# Fitting a minibinder to the loops of 7-cyano-7-deazaguanine reductase

A surface built largely from loops poses an awkward chemical problem: a binder must satisfy exposed backbone groups, complement scattered charges and cover the few greasy side chains, all at once. Here that surface belonged to a bacterial NADPH-dependent 7-cyano-7-deazaguanine reductase, and the binder had 88 residues.

Target sequence: MDFTETPSADQLETFPNPKPGRDYSIEIICPEFTSVCPKTGQPDYGTIVFTYTPGEKCVELKSLKLYLQRFRNQGIFYEQVTNRLLDDFVEASQPVRCVVVSKWTPRGGISTNVTASYTAEQTRPG

Starting binder: GLVNGELLKEYKTEQGRYDIAIRFYREKKRLAAEIEIYDPEEDEDLFEAAVGGRKNMSFEEAKNRAVSELNDAAKILGIEVDLSFLNQ

The two are predicted to dock like this:
């Protein structure tokens, strides 16, 4: 397993949604996320929560785990990585809605949570 | 760097005191971009990250993604970036 590969949206595997058109929500809690703080070079630790209503596809969880692990050496800001995760998840799965929340361990007594959200433009079938 | 692969193209510029680089690699079957903002006076990276493209992504699409990552980091850092260096 090559954990040094650059993270990319097409590493996220999907499978068919068993109930397309059903308005249901999937919450994926990923408590072991790490990246590098650009300012200090020290690891940042966080929990990433994906909450989505699937369209035609659901995200396969092993591929998501491996995709997230590839960020461990990325010197990227909390705000930037949270939005990158949303964009890649949306590109891979094309959900009806998706929210990504990142919850970072405290630094200097301050905890940061970042929320990014996406809603697809809905088109009614004819 | 962050990317294991064949270096295809490197774009570098200086913006004020900062050195900025975007490097494109062939990593297996996809393009990957590394973006770096470096402060030579403090000898430190202010930003160093990479983004992988999808298979069959064009070079122009990969360039646009790298620019987006650079612009986001630059805004956070308060650095203006003239993107004309990418027209080489």
């Amino acid at each position: 397993m090559d954990f040094t590969e650059t993270p990319s949206a097409d590493q996220l595997e999907t499978f068919p949604n068993p109930k397309p058109g059903r308005d249901y929500s999937i919450e994926i809690i990923c408590p072991e996320f790490t990246s590098v703080c650009p300012k200090t070079g020290q690891p940042d630790y966080g929990t990433i929560v994906f909450t989505y209503t699937p369209g035609e596809k659901c995200v396969e969880l092993k591929s998501l785990k491996l995709y997230l692990q590839r960020f461990r050496n990325q010197g990227i800001f909390y705000e930037q990585v949270t939005n990158r995760l949303l964009d890649d998840f949306v590109e891979a799965s094309q959900p009806v809605r998706c929210v990504v929340v990142s919850k970072w361990t405290p630094r200097g007594g301050i905890s940061t949570n970042v929320t990014a959200s996406y809603t697809a433009e809905q088109t009614r079938p004819g | 760097g962050l990317v294991n692969g064949e270096l295809l193209k490197e774009y570098k510029t200086e913006q004020g005191r900062y050195d900025i680089a975007i490097r494109f690699y062939r990593e297996k079957k996809r393009l990957a971009a590394e973006i770096e903002i470096y402060d030579p006076e403090e000898d430190e990276d202010l930003f160093e990250a990479a983004v992988g493209g999808r298979k069959n992504m064009s070079f122009e699409e990969a360039k646009n993604r790298a620019v987006s990552e650079l612009n986001d980091a630059a805004k956070i850092l308060g650095i203006e970036v003239d993107l004309s260096f990418l027209n080489q």

All structures and effects on binding were predicted by computer, and none was measured. Each mutant was compared with its parent, the best design up to that point. Residues belong to the binder unless assigned to the target.

## Arg30Asn + Gly53Ile

Arg30, on the third strand, formed salt bridges with target Glu5 and Asp10, while the loop residue Gly53 hydrogen-bonded to target Ser8. In the prediction, the edits appeared to be neutral. Asn30 made no lasting contact and Ile53 only grazed the target, so those interactions seemed dispensable in this setting.

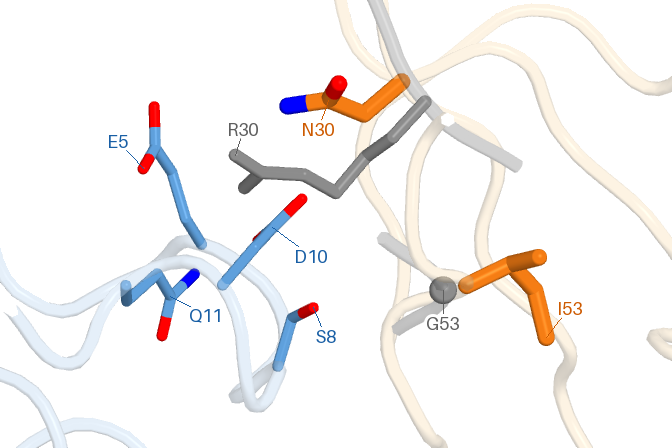
Arg30Asn + Gly53Ile is shown near target Glu5, Ser8, Asp10 and Gln11, with old side chains gray, new ones orange and target residues blue. In every panel, a dashed line is a polar contact in that particular model; a bond that most other predictions lack is treated as absent in the text.

## Glu48Tyr + Val51Met + Ala73Ser

On the fourth strand, Glu48 paired backbones with target Gly75, and Val51 leaned against target Arg84. Ala73, in the helix, skimmed target Phe77 and Gln80. The mutant was predicted to grip just as firmly as the parent. Both strand contacts survived, and Ser73 met target Phe77. The bond at position 48, being a backbone bond, was presumably indifferent to the side chain.

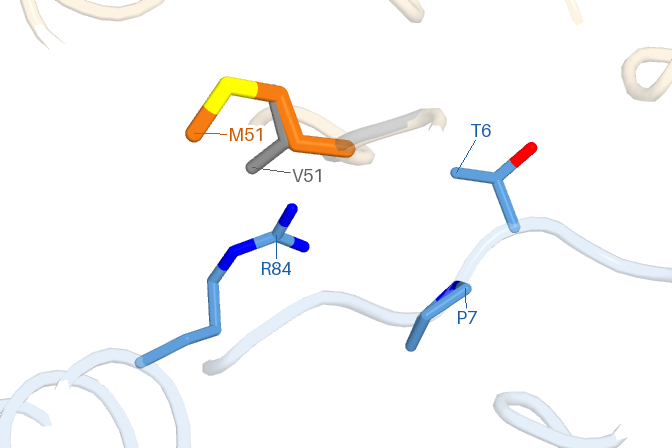
Val51Met is shown beside target Thr6, Pro7 and Arg84.

## Phe47Ile + Glu48Asn

Phe47 lay against target Ile76, Phe77 and Gln80, next to the backbone bond of Glu48. As modelled, this mutant looked like a wash. Ile47 touched target Gly75 and Phe77, and Asn48 kept the bond, suggesting that position 47 did not need a ring.

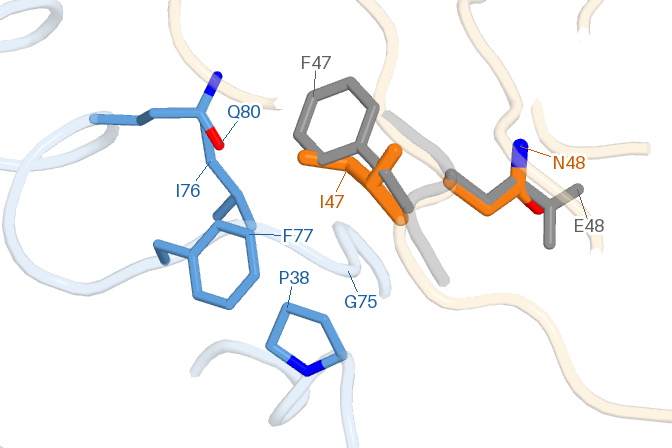
Phe47Ile + Glu48Asn is shown with target Pro38, Gly75, Ile76, Phe77 and Gln80.

## Ala49Phe + Gly52Ala

Ala49 lightly touched target Gln74, Gly75, Ile76 and Arg84; Gly52 made backbone bonds to target Pro7 and Ser8. With these edits in place, the binder was predicted to match the parent. Phe49 reached target Gln74 and Gln80, and Ala52 added contact with target Thr6. Losses along the helix, including the salt bridge from Glu69 to target Arg84, may have offset those gains.

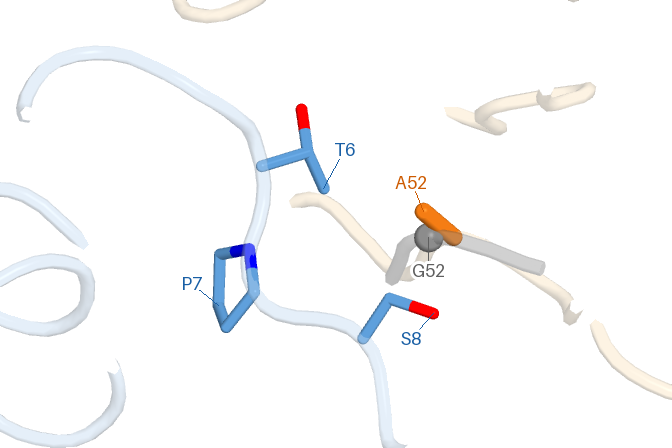
Gly52Ala is shown beside target Thr6, Pro7 and Ser8.

## Leu2Ile + Glu44Ala + Arg54Gln

Among these loop residues, Leu2 touched target Asn73, Glu44 had no regular partner, and Arg54 rested against target Asp10. The complex was predicted to hold together more tightly, and the mutant became the parent. Ile2 met target Gln74, while Gln54 touched target Ser8 and Asp10 and hydrogen-bonded to target Glu91. Beside Ala44, Asp45 gained a backbone bond to target Lys39. Either new bond could have helped, but no edit was tested alone.

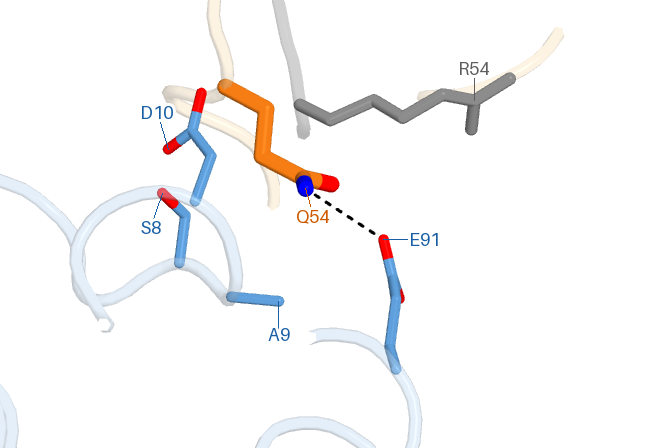
Arg54Gln is shown with target Ser8, Ala9, Asp10 and Glu91.

## Asn4His + Arg30Gln

Asn4 brushed target Thr4, and Arg30 paired with target Asp10. The edits appeared to compromise predicted binding severely, leaving no reliable placement on the target. Losing the salt bridge was an incomplete explanation, since Asn30 had been tolerated earlier; His4 or the changed parent may have mattered.

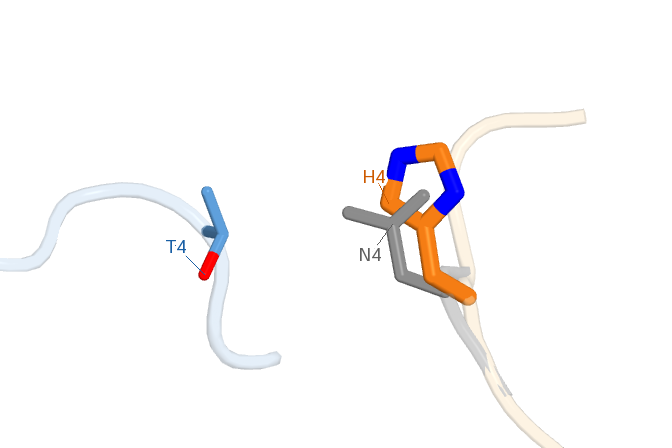
Asn4His is shown near target Thr4, overlaid on the parent's pose.

## Phe47Val + Glu48Gln

Phe47 still covered target Ile76, Phe77 and Gln80, and Glu48 still bonded to target Gly75. These edits yielded a binder expected to grip more firmly, and both were carried forward. Val47 retained target Phe77, Gln48 retained the backbone bond, and Glu27 and Arg30 gained contact with target Thr4. Valine favors strands, which may have helped, though its share could not be separated from the removal of a charge at position 48.

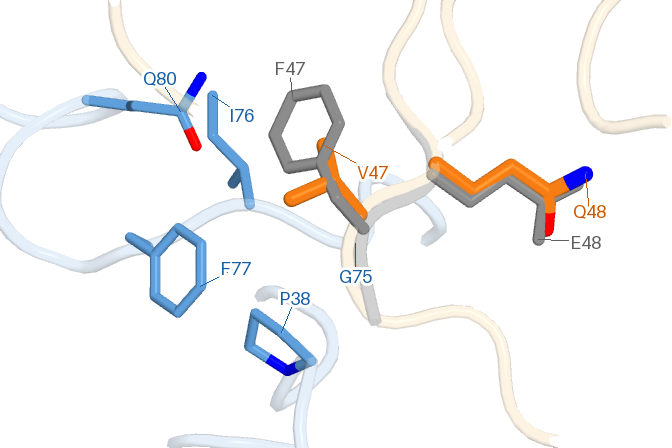
Phe47Val + Glu48Gln is shown with target Pro38, Gly75, Ile76, Phe77 and Gln80.

## Glu27Met + Val47Tyr + Leu77Ile

Glu27, on the second strand, hydrogen-bonded to target Thr6 and the backbone of target Glu5. Val47 and Leu77 both touched target Phe77. In the model, this mutant looked like a long step backward, with no dependable docking. Methionine could not replace the carboxylate's hydrogen bonds, although either edit around target Phe77 might also have been responsible.

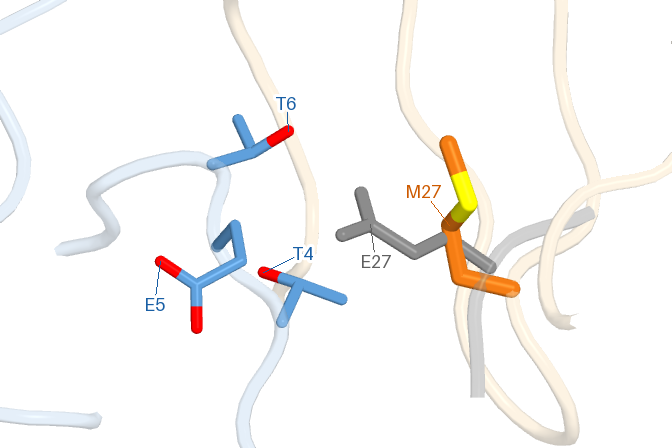
Glu27Met is shown near target Thr4, Glu5 and Thr6, overlaid on the parent's pose.

## Glu69Val + Ile76Ser

In the helix, the backbone of Glu69 bonded to target Gln80, and Ile76 lay against target Phe77. With these edits in place, the binder was predicted to underperform the parent badly, and its position became uncertain. Serine probably gave up hydrophobic cover of the ring, while valine, a poor helix former, may have disturbed the helix.

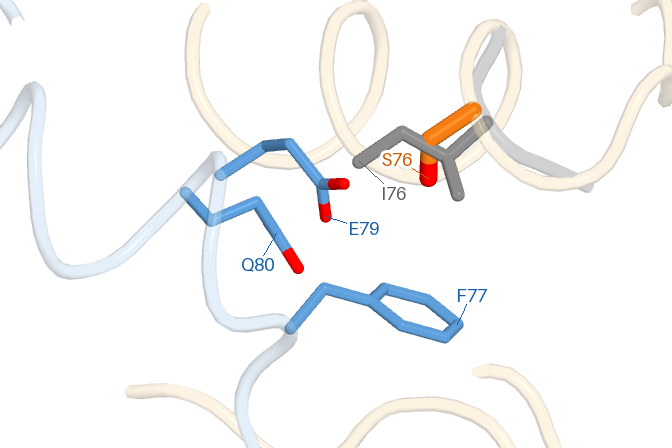
Ile76Ser is shown near target Phe77, Glu79 and Gln80, overlaid on the parent's pose.

## Arg30Gly + Val47Leu + Gly53Lys

Arg30 engaged target Asp2, Thr4 and Asp10, Val47 touched target Phe77, and Gly53 skimmed target Thr4, Ser8 and Asp10. The complex was predicted to be far weaker than the parent's. Gly30 lost its hold, Leu47 no longer pressed against target Phe77, and Lys53 added little. Loosening two separate patches plausibly explained the drop.

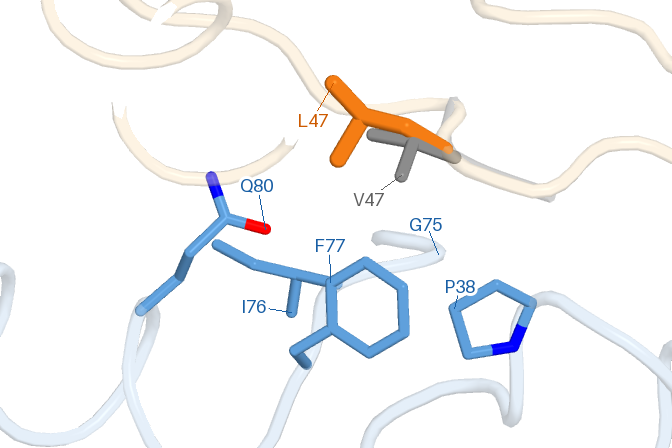
Val47Leu is shown with target Pro38, Gly75, Ile76, Phe77 and Gln80.

## Val3Ile + Gln15Asp + Gly52Ile

Val3 grazed target Thr6, Gln15 had no consistent contact, and Gly52 lay near target Thr6, Pro7 and Ser8. By prediction, the edits appeared to damage binding greatly, and no trustworthy complex emerged. Isoleucine may have crowded a spot where alanine had once fitted, but the other edits could not be cleared.

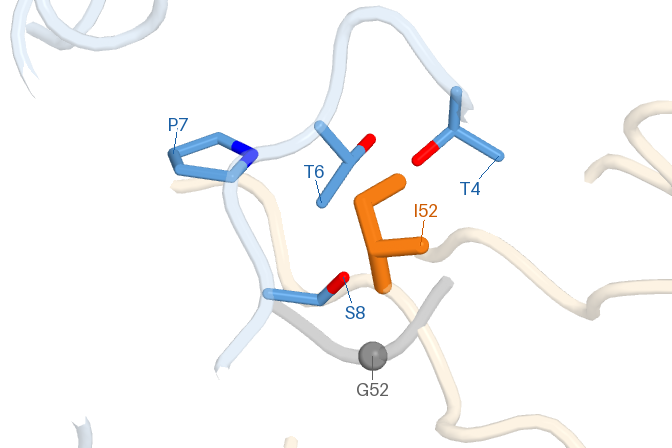
Gly52Ile is shown near target Thr4, Thr6, Pro7 and Ser8, overlaid on the parent's pose.

## Lys28Trp + Leu46Met + Glu69Tyr

Lys28 touched target Thr4, Leu46 brushed target Pro38 and Phe77, and Glu69 bonded through its backbone to target Gln80. The resulting binder was expected to grip much less firmly and could not be placed with confidence. The two large rings may have been hard to accommodate, though the contacts did not identify a cause.

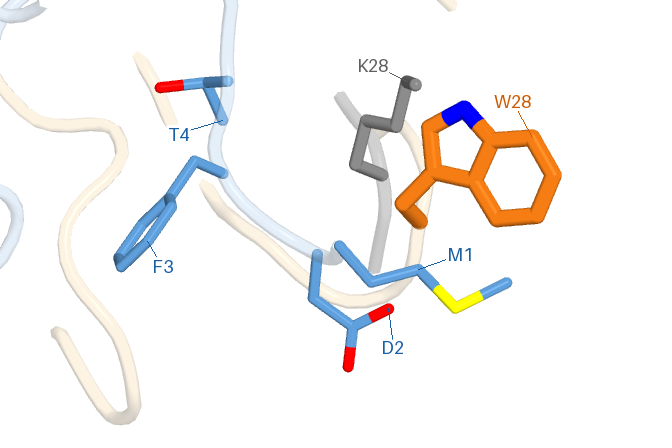
Lys28Trp is shown near target Met1, Asp2, Phe3 and Thr4, overlaid on the parent's pose.

## Glu27Asp + Glu69His + Leu77Phe

Glu27 held target Thr4, Glu5 and Thr6, Glu69 met target Gln80, and Leu77 touched target Phe77. Computationally, this mutant looked like a major setback, with no settled binding mode. Aspartate may have been too short for the hydrogen bonds, and histidine removed a negative charge near target Arg84. Neither effect could be separated from the added bulk of Phe77 in the binder.

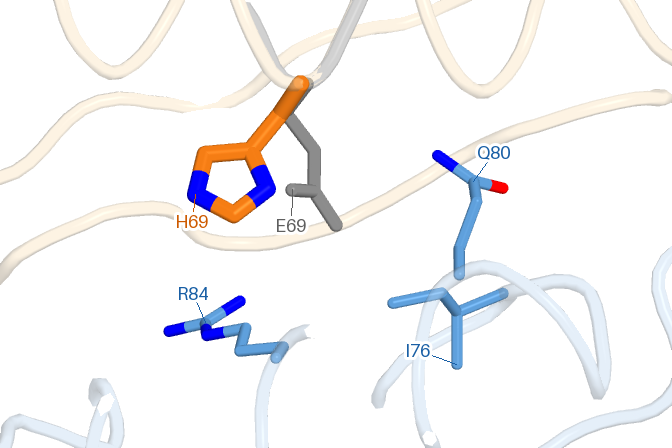
Glu69His is shown near target Ile76, Gln80 and Arg84, overlaid on the parent's pose.

## Asp45Gly

Asp45, in the loop before the fourth strand, made only glancing contact with target Pro38. With glycine in place, the binder was predicted to outperform the parent by a wide margin, and it became the new parent. Gly45 itself touched little, but Leu46 gained a backbone bond to target Pro38, Ala44 met target Thr40, and Glu69 gained a hydrogen bond to target Gln80. Glycine permits backbone angles that other residues disfavor, and probably let its neighbors settle against the target.

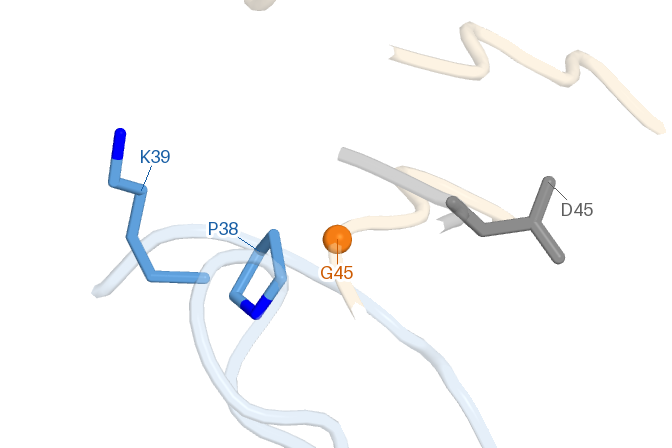
Asp45Gly is shown beside target Pro38 and Lys39.

## Gly45Asp + Ala49Tyr + Gly52Ala

All three old residues made light contacts: Gly45 with target Pro38 and Lys39, Ala49 with target Gln74 through Ile76 and Gln80, and Gly52 with target Thr6 through Ser8. The complex was predicted to be much less tight. Tyr49 hydrogen-bonded to target Gln80 and Ala52 pressed against target Thr6, but the recent gains of Ala44 and Leu46 vanished. Restoring aspartate was the likeliest cause, since it reversed an edit already tested alone.

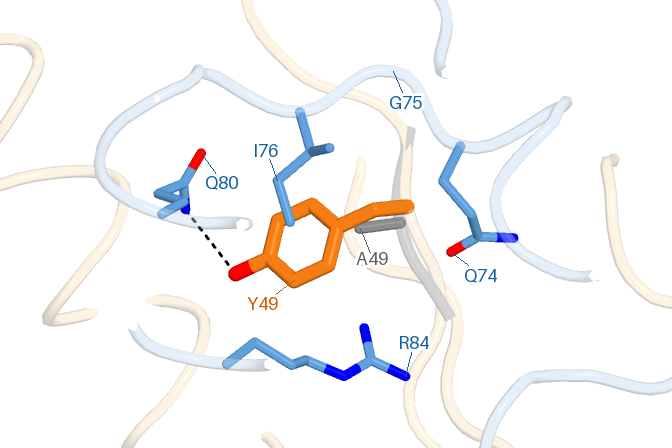
Ala49Tyr is shown with target Gln74, Gly75, Ile76, Gln80 and Arg84.

## Arg30Lys

Arg30 touched target Thr4 and formed a salt bridge with target Asp10. The edit appeared to compromise predicted binding. Lys30 kept the charge but scarcely reached the aspartate. Arginine's longer reach and broad guanidinium group seemed to matter in this parent, although the starting design had managed without them.

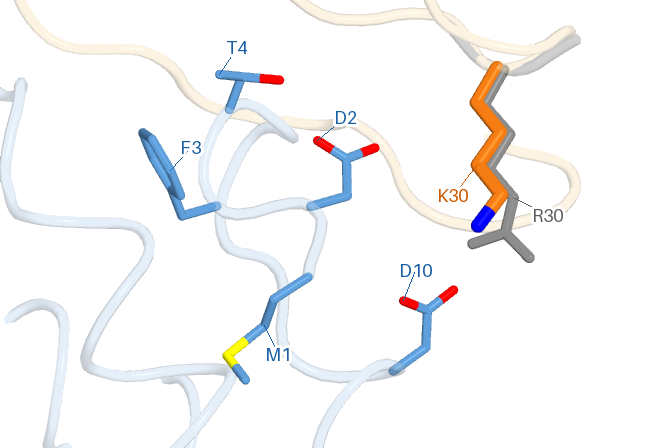
Arg30Lys is shown with target Met1, Asp2, Phe3, Thr4 and Asp10.

## Ala49Gly

Ala49 sat lightly against target Gln74, Gly75, Ile76 and Gln80. Removing its methyl group yielded a binder predicted to grip far less firmly. Gly49 brushed only the first two, and Ala32, Gln54 and Glu69 all lost contacts. Because phenylalanine had earlier been tolerated, an exact size requirement seemed less likely than a loosening of the strand by glycine.

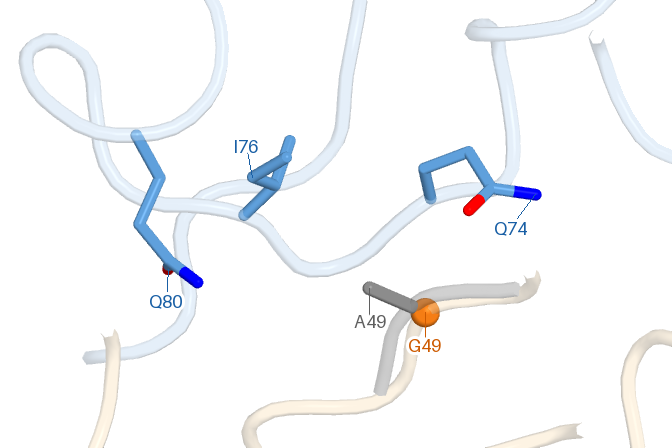
Ala49Gly is shown beside target Gln74, Ile76 and Gln80.

## Ala73Val

Ala73 faced target Phe77 and Gln80 with little direct contact. As modelled, the mutant looked like a large step backward and lacked a credible docked position. Serine had been accepted here in an earlier combination, so valine's branch probably crowded a narrow space or strained the helix.

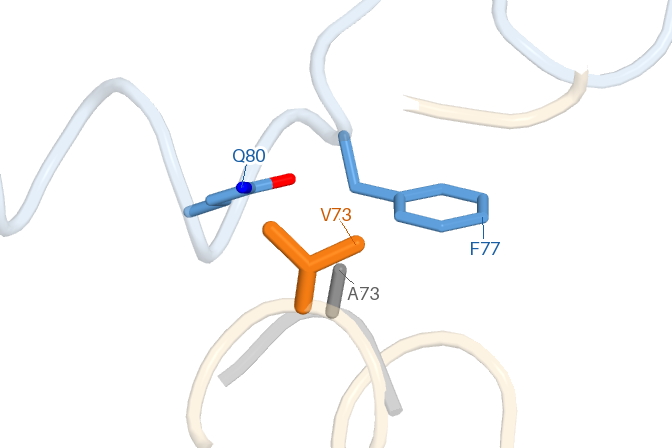
Ala73Val is shown near target Phe77 and Gln80, overlaid on the parent's pose.

## Arg30Trp + Ala50Asp

Arg30 engaged target Thr4 and Asp10. Ala50 nestled against target Thr6, its backbone bonding to target Gln74 and Arg84. With both edits in place, the binder was predicted to fall far short of the parent, and no convincing complex formed. Tryptophan could not make the salt bridge, and aspartate may have buried a charge; either could have sufficed.

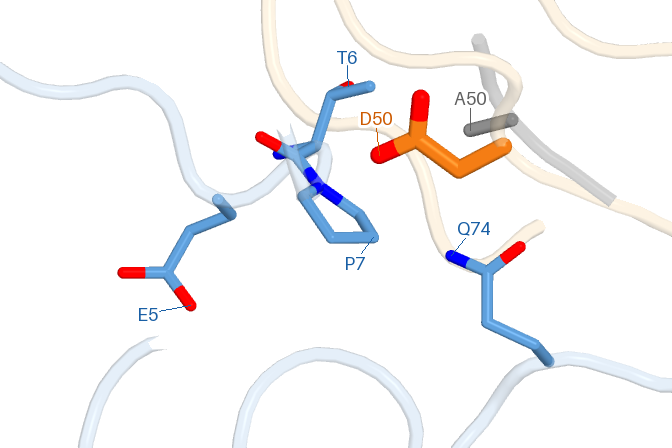
Ala50Asp is shown near target Glu5, Thr6, Pro7 and Gln74, overlaid on the parent's pose.

## What the target asked of a binder

The best design carried Leu2Ile + Glu44Ala + Asp45Gly + Phe47Val + Glu48Gln + Arg54Gln. It was predicted to bind far better than the start, through a confidently modelled interface.

Final binder: GIVNGELLKEYKTEQGRYDIAIRFYREKKRLAAEIEIYDPEEDAGLVQAAVGGQKNMSFEEAKNRAVSELNDAAKILGIEVDLSFLNQ

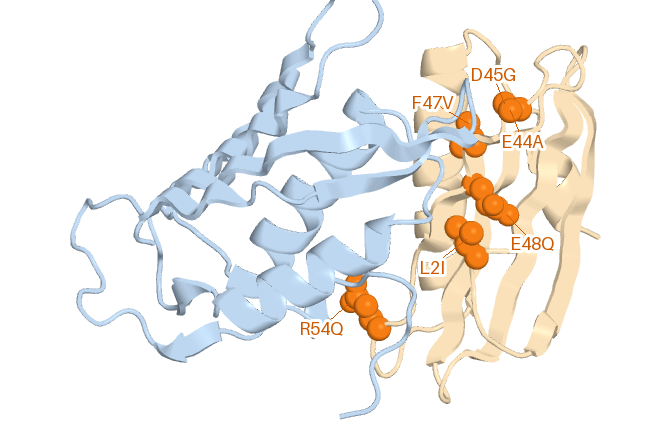
The final complex is shown with the target pale blue, the binder pale orange and side chains that differ from the start as orange spheres.

The predictions favored a central strand whose backbone could reach the target: Leu46 bonded to target Pro38, Gln48 to target Gly75, and Ala50 to target Gln74 and Arg84. Glycine was preferred just before that strand, at position 45, but was costly within it, at position 49. Position 48 accepted varied side chains.

Around target Phe77, the predictions favored aliphatic cover from Val47, Ile76 and Leu77, with a small residue at position 73. The polar surface was best served by Glu27 at target Glu5 and Thr6, Arg30 at target Asp10, Gln54 and Arg65 at target Glu91, and Glu69 at target Gln80 and Arg84, although of these only Arg30 was edited alone.

The clearest edits to avoid were aspartate at 45, lysine at 30, glycine at 49 and valine at 73. Replacing Glu27 or Glu69, or introducing aspartate at 50 or isoleucine at 52, also accompanied large predicted losses, but only in combinations that left the blame uncertain.